The surface covered by this nanobody, on a bacterial FAS1-like dehydratase domain-containing protein, combined helical segments with neighbouring strands and loops. It presented aromatic and aliphatic side chains interspersed with charged ones. Nothing was tested at the bench: all structures and effects on binding were model predictions.

Target sequence: MSDADVAAKPVGLFDRSTKGLALPTVSVEVERGRIRFFAKALGESDPIHSDIAAAHAAGYPDLPAPPSFFMAIEAMADEERARLGQPSLVALLKCDFRRLLHGDESYAYHGLVFAGDALQLDTRIIDFYEKKGGLMEFVTIESSVSHAERGTLITATRTLLHRLG

Starting nanobody sequence: EVQLVESGGGQVETGGSLRLSCQASGSVSLIFLMAWFRQRPGKEREFVATIMSSNGSTTYGSSVKGRFTISRDNAKSTVYLQMNSLKPEDTAVYYCYALGFFFSSWGQGTQVTVSS

The two are predicted to dock like this:
């Protein structure tokens, strides 16, 4: 008698019933201090990200955010979700921290973010898939950052995965 | 979600040294960077040092460059701040910070007091 059939495929942990789920839209306001700290933390030395006079001289209405600022926007949005009593993305997916890894990421920047912007973050759980015979399970997540007048400024596609075996 | 626990704060004389530790737990694989910030009495929280998860590159605030060193031990999910040549103006609450995919987190803070 073979017991191999009992352990042929690990049981997935993600809540796949969330496929297609759009999280409630979250609004955030971009503060100069957040841009300054983020630029400094990443070693960005261009004065346009910290000195308002330099930003104005370069033709910007206020401090432009550096290219990787999406991470800061998402963190602000997560803080706002917590304040509103909404579940986090990782809670909705039922992520297991012991097995969780980040996968691929892709960003498209369609316009600049400035201090003083009021932005909206929309996030949707797109699809689930497996690799390595079910030993790795993946989820694809899409997000967009938009401004009421300037439209979509950033789009992001990211994957999370569990290593099951 | 990441929980951050700082330790290593205390009192020291001018010119002395201290080493702070910050242990991370939870979704540690999602951490993009870890950093130290500090809040001096009556001032806003200010950047001290950053270490990137991907390549270990480090960045320092101008007031601490050359005196402070950030480092990490990935096996222990711990980041350190070695503080040398301490000055009274380094007196502050030091906070560990983690920015990750889908979250950010602050530690509770640890007090550093540098006496003349």
């Amino acid at each position: 008698m073979s017991d191999a059939d009992v352990a042929a495929k690990p049981v997935g942990l993600f809540d796949r019933s969330t496929k297609g789920l759009a999280l409630p839209t979250v609004s955030v306001e971009v503060e100069r201090g957040r841009i300054r700290f983020f630029a400094k933390a990443l070693g960005e030395s261009d004065p346009i990200h910290s000195d308002i006079a330099a930003a104005h001289a370069a033709g910007y209405p206020d401090l432009p955010a550096p290219p990787s600022f999406f991470m800061a926007i998402e963190a602000m949005a997560d803080e706002e979700r917590a304040r509103l009593g909404q579940p986090s993305l990782v809670a909705l997916l039922k992520c297991d921290f012991r097995r969780l890894l980040h996968g691929d990421e892709s960003y498209a920047y369609h316009g600049l973010v400035f201090a003083g912007d009021a932005l909206q973050l929309d996030t949707r759980i797109i699809d689930f898939y497996e690799k390595k015979g079910g030993l790795m399970e993946f989820v694809t997540i899409e997000s967009s950052v938009s401004h009421a007048e300037r439209g979509t400024l950033i789009t992001a596609t990211r994957t999370l995965l569990h290593r099951l075996g | 979600e990441v929980q951050l626990v700082e330790s290593g704060g205390g009192q020291v004389e001018t010119g002395g040294s201290l080493r702070l530790s910050c242990q991370a737990s939870g979704s540690v694989s999602l951490i993009f960077l870890m950093a130290w910030f500090r809040q001096r009495p009556g001032k806003e929280r200010e950047f001290v040092a950053t270490i990137m998860s991907s390549n270990g590159s480090t960045t320092y605030g101008s007031s601490v460059k050359g005196r402070f060193t950030i480092s990490r031990d990935n096996a222990k999910s711990t980041v350190y701040l070695q503080m040398n040549s301490l000055k009274p103006e380094d007196t502050a609450v030091y906070y560990c910070y983690a920015l990750g995919f889908f979250f950010s987190s602050w530690g509770q803070g640890t007090q550093v007091t540098v006496s003349s």

Residues were numbered sequentially along each chain, without an antibody numbering scheme. Each step introduced one mutation into the baseline, the best design up to that point.

## Step 1: Tyrosine at 103

Predicted binding with tyrosine in place of Phe103, in CDR3, was worse than that of the baseline. The phenylalanine had only grazed the target's Ala75 and Asp78, and tyrosine grazed Asp78 alone, its hydroxyl finding no partner.

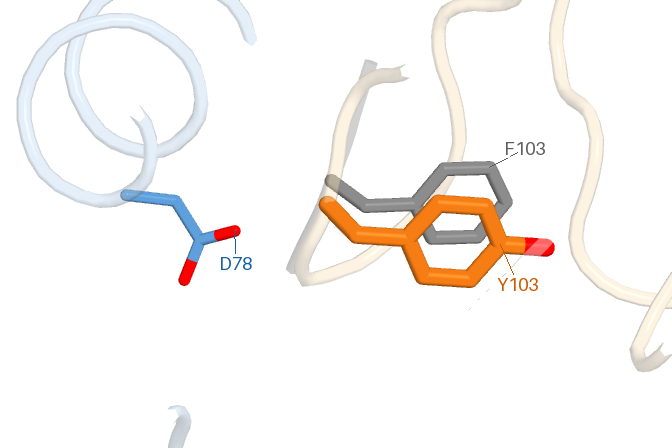
Tyrosine in place of Phe103 near Asp78, with the old side chain in gray, the new one in orange and target residues in blue. The close-ups each come from a single predicted structure, whose polar contacts are dashed; only those that persist from model to model count as bonds in the text.

## Step 2: Proline at 100

Following the introduction of proline in place of Gly100, the modelled complex was far less stable. This CDR3 glycine had lain lightly against the target's Met71, whereas the mutant could not be positioned reliably. Proline's ring may have forbidden a backbone conformation that the loop needed.

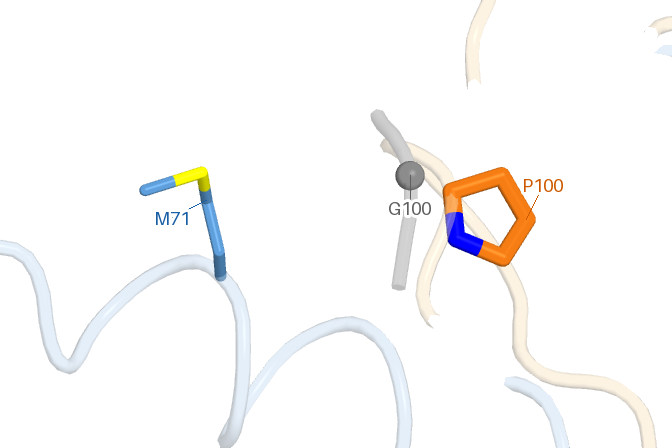
Proline in place of Gly100, with the target's Met71.

## Step 3: Glutamate at 27

With glutamate in place of Ser27, in CDR1, computed binding came out weaker. Serine had rested on the target's Phe97, and glutamate reached Val90 as well. Holding a charge against these nonpolar groups probably cost more than the added contact returned.

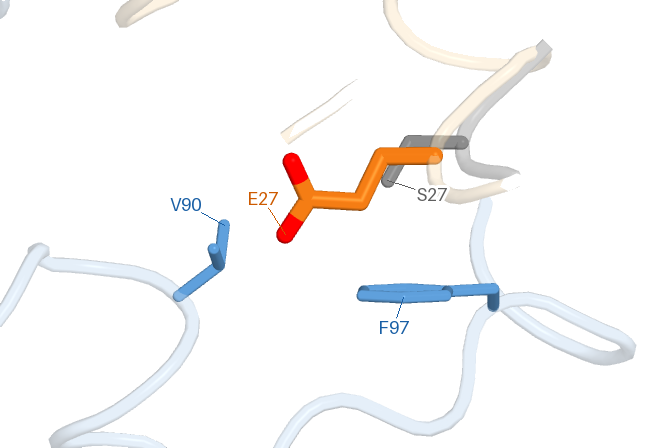
Glutamate in place of Ser27, with the target's Val90 and Phe97.

## Step 4: Tryptophan at 59

With tryptophan in place of Thr59, in CDR2, the modelled complex stayed about as stable as before. Tryptophan kept threonine's contact with the target's Gly43, added Leu42 and hydrogen-bonded to the Ala41 backbone. The extra contacts brought no evident benefit, and threonine was retained.

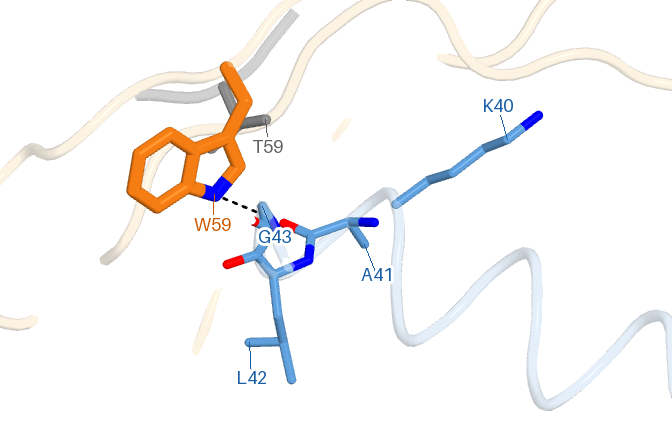
Tryptophan in place of Thr59, with the target's Lys40, Ala41, Leu42 and Gly43.

## Step 5: Phenylalanine at 30

Phenylalanine in place of Leu30, in CDR1, was expected to weaken the complex. Leucine had nestled against the target's Leu100, His102 and Leu160, while the ring met Leu100 and Leu101 instead. Hydrogen bonds from the binder's Ser29 and Phe102 also disappeared, suggesting that the larger residue displaced both loops.

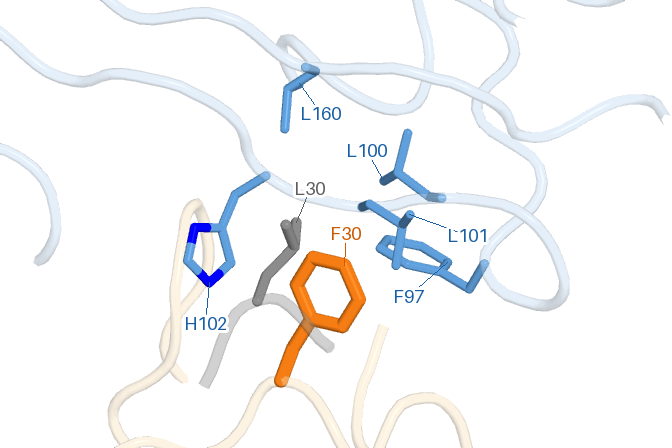
Phenylalanine in place of Leu30, with the target's Phe97, Leu100, Leu101, His102 and Leu160.

## Step 6: Tyrosine at 101

The predicted effect of tyrosine in place of Phe101, in CDR3, was favorable, and this design became the baseline. The ring still lay against the target's Met71, His102 and Glu105, but now also hydrogen-bonded to Glu105. The hydroxyl probably satisfied a carboxylate that phenylalanine could only touch. Elsewhere, the binder's Thr50 met the target's Phe37, and the binder's Tyr60 backbone bonded to Lys40.

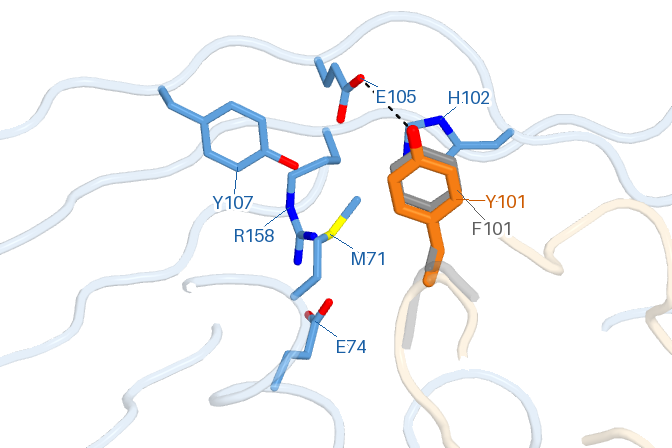
Tyrosine in place of Phe101, with target residues including Met71, His102 and Glu105.

## Step 7: Leucine at 32

Predicted binding with leucine in place of Phe32, in CDR1, was much worse than that of the baseline. The ring had pressed against the target's Met71, and without it no dependable binding arrangement emerged. Aromatic rings pair well with methionine, and leucine may have been too small to substitute.

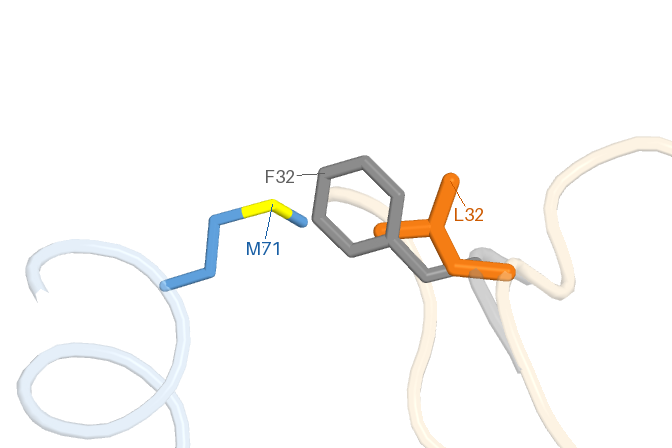
Leucine in place of Phe32, with the target's Met71.

## Step 8: Phenylalanine at 104

After phenylalanine was put in place of Ser104, in CDR3, the modelled complex was less stable. Serine's hydrogen bond to the target's Glu79 gave way to packing against Arg34, Ala75, Met76 and Glu79. Contacts made by the binder's Leu30, Thr50 and Tyr60 were lost, as though the bulky ring had shifted the nanobody.

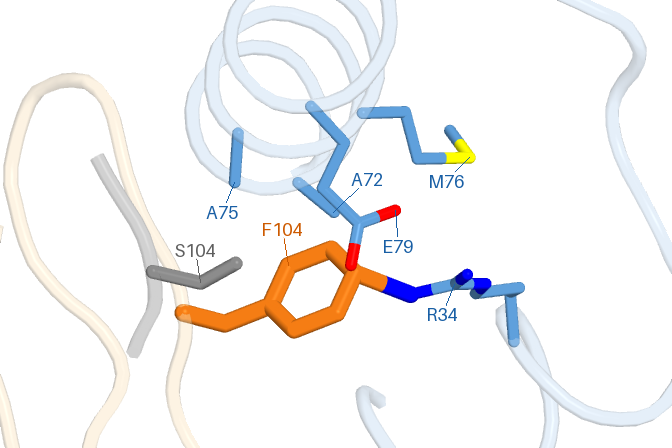
Phenylalanine in place of Ser104, with the target's Arg34, Ala72, Ala75, Met76 and Glu79.

## Step 9: Leucine at 103

With leucine in place of Phe103, computed binding came out weaker. Leucine brushed the target's Asp78 but no longer Ala75. Although the binder's Leu99 gained contact with Met71, its Leu30 left Leu160 and its Phe102 lost a backbone hydrogen bond to Glu74. The harm therefore seemed largely indirect.

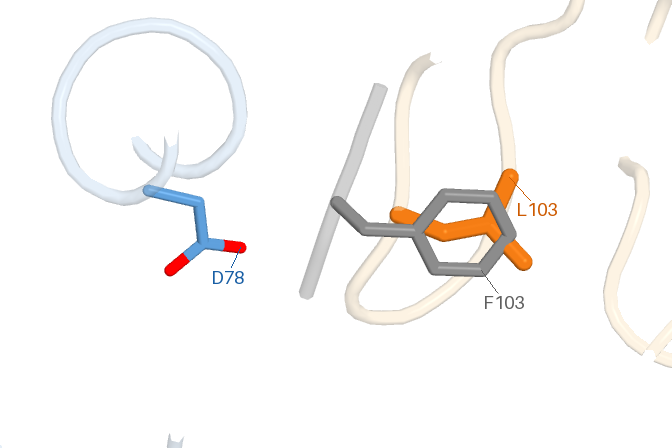
Leucine in place of Phe103, with the target's Asp78.

## Step 10: Glycine at 104

Owing to glycine in place of Ser104, the modelled complex strengthened greatly, and the mutation joined Tyr101 in the baseline. Serine's bond to the target's Glu79 was exchanged for a backbone hydrogen bond to Asp78, while the binder's Tyr97 bonded to Glu79 instead. The binder's Leu99 and Phe103 settled against Ala75 and Asp78 respectively, although Tyr97 lost packing with the target's Phe37 and Tyr101 with Glu105. Removing the side chain probably let CDR3 approach this helix more closely, consistent with the penalty for phenylalanine here.

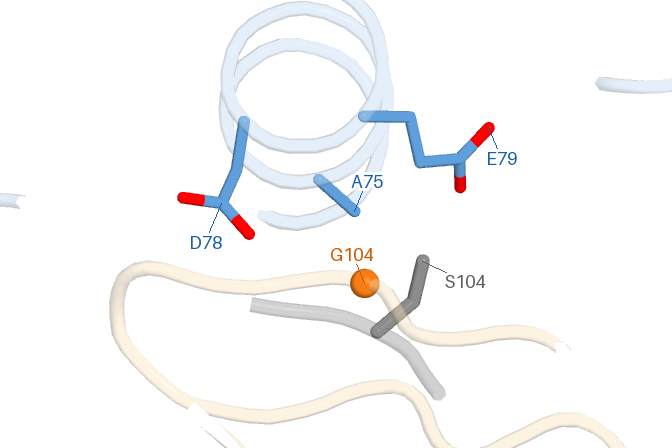
Glycine in place of Ser104, with the target's Ala75, Asp78 and Glu79.

## Step 11: Isoleucine at 99

Isoleucine in place of Leu99, in CDR3, was expected to strengthen the complex, and it was carried forward. Both isomers touched the target's Phe38, Met71 and Ala75, so the gain may have come from shape. Nearby, the binder's Phe32 reached Phe38, its Tyr97 returned to the target's Phe37, and its Tyr101 again bonded to Glu105, while Phe103 loosened from Asp78.

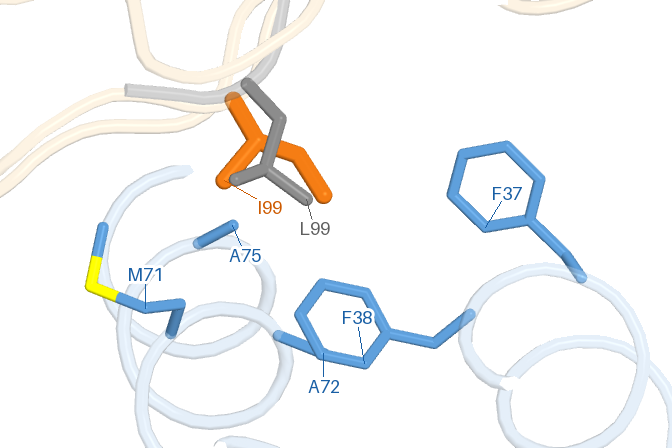
Isoleucine in place of Leu99, with target residues including Phe38, Met71 and Ala75.

## Step 12: Phenylalanine at 33

The predicted effect of phenylalanine in place of Leu33, in CDR1, was detrimental. Leucine had only skimmed the target's Phe37, Phe38 and Ala41, and the ring packed against them. However, the binder's Phe32 lost Phe38, suggesting that the adjacent rings competed for space.

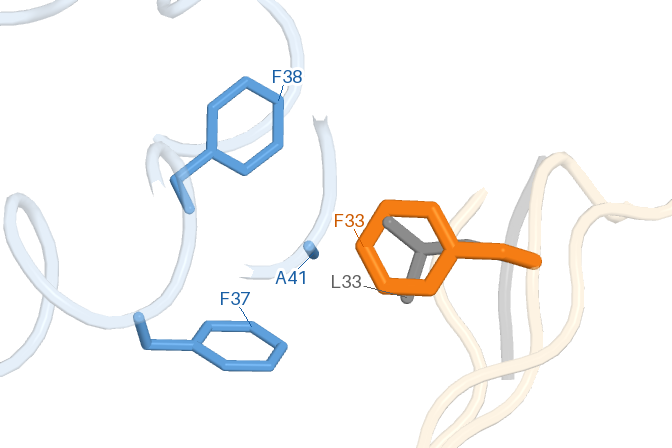
Phenylalanine in place of Leu33, with the target's Phe37, Phe38 and Ala41.

## Step 13: Tyrosine at 102

Predicted binding with tyrosine in place of Phe102, in CDR3, was on par with the baseline, which was kept. Either ring sat among the target's Glu74, Leu89, Ile141, Arg158 and Leu160, with a backbone hydrogen bond to Glu74. The hydroxyl was apparently accommodated but added no bond.

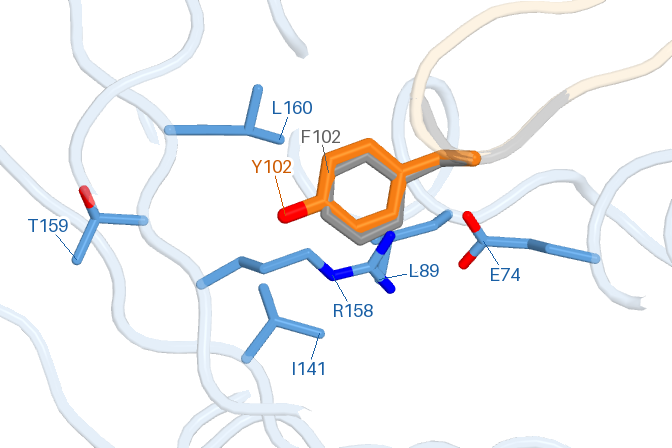
Tyrosine in place of Phe102, with target residues including Glu74, Leu89, Ile141, Arg158 and Leu160.

## Step 14: Asparagine at 29

Following the introduction of asparagine in place of Ser29, in CDR1, the modelled complex was about equally stable. Asparagine preserved the hydrogen bond to the target's Leu100 backbone and added contact with Leu101. Either small polar residue seemed adequate, and serine remained.

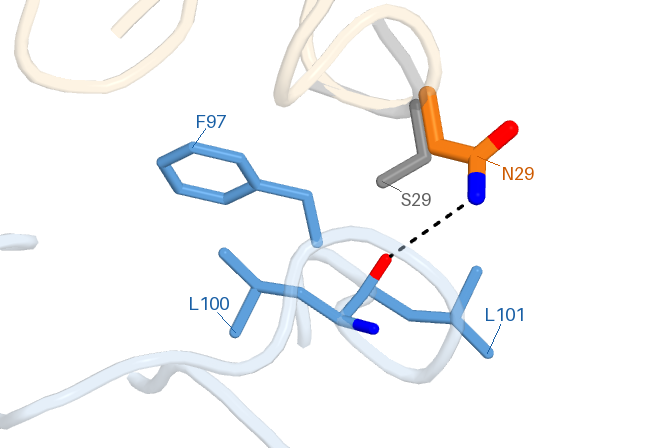
Asparagine in place of Ser29, with the target's Phe97, Leu100 and Leu101.

## Step 15: Isoleucine at 103

With isoleucine in place of Phe103, computed binding came out about equal to the baseline, and the mutation was not adopted. Unlike tyrosine and leucine, which were tried on earlier baselines, isoleucine kept light contact with both Ala75 and Asp78 of the target. The binder's Glu1, Phe32 and Ile99 lost contacts, so the interface did not readily explain this tolerance.

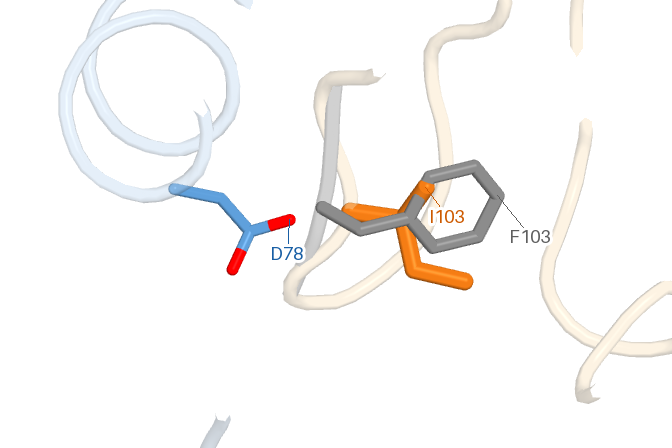
Isoleucine in place of Phe103, with the target's Asp78.

## What the target favored

The best design was that of step 11, combining Ile99, Tyr101 and Gly104. Its interface was modelled with confidence, and its predicted binding far exceeded that of the starting nanobody.

Final nanobody sequence: EVQLVESGGGQVETGGSLRLSCQASGSVSLIFLMAWFRQRPGKEREFVATIMSSNGSTTYGSSVKGRFTISRDNAKSTVYLQMNSLKPEDTAVYYCYAIGYFFGSWGQGTQVTVSS

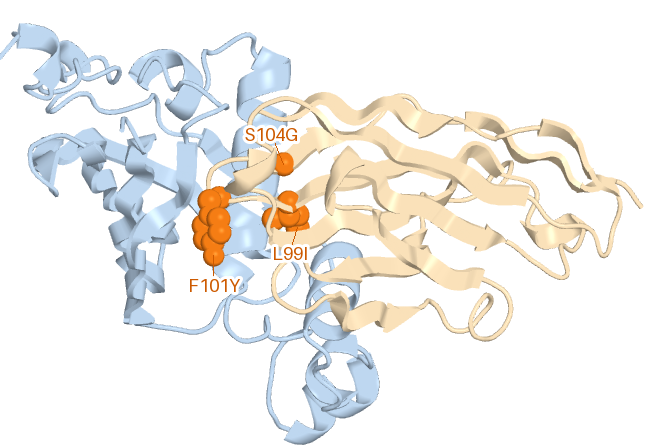
The final complex, with the target in pale blue, the binder in pale orange and side chains that differ from the start as orange spheres.

The predictions favored a closely fitted hydrophobic centre around the target's Phe38 and Met71, supplied by an aromatic ring at binder position 32 and isoleucine at 99. Against the target's strands, they favored leucine at binder position 30, a small hydrogen-bonding residue at 29, and either phenylalanine or tyrosine at 102. The target's acidic residues were best met by tyrosine at 101 for Glu105 and by glycine at 104, whose backbone reached Asp78 while the binder's Tyr97 engaged Glu79. Position 103 accepted phenylalanine or isoleucine.

The predictions disfavored phenylalanine at binder positions 30, 33 and 104, glutamate at 27, tyrosine or leucine at 103, and above all proline at 100 or leucine at 32. Extra contact from a larger side chain was not enough, and the favored mutations were small adjustments within CDR3 that drew neighbouring residues into the interface.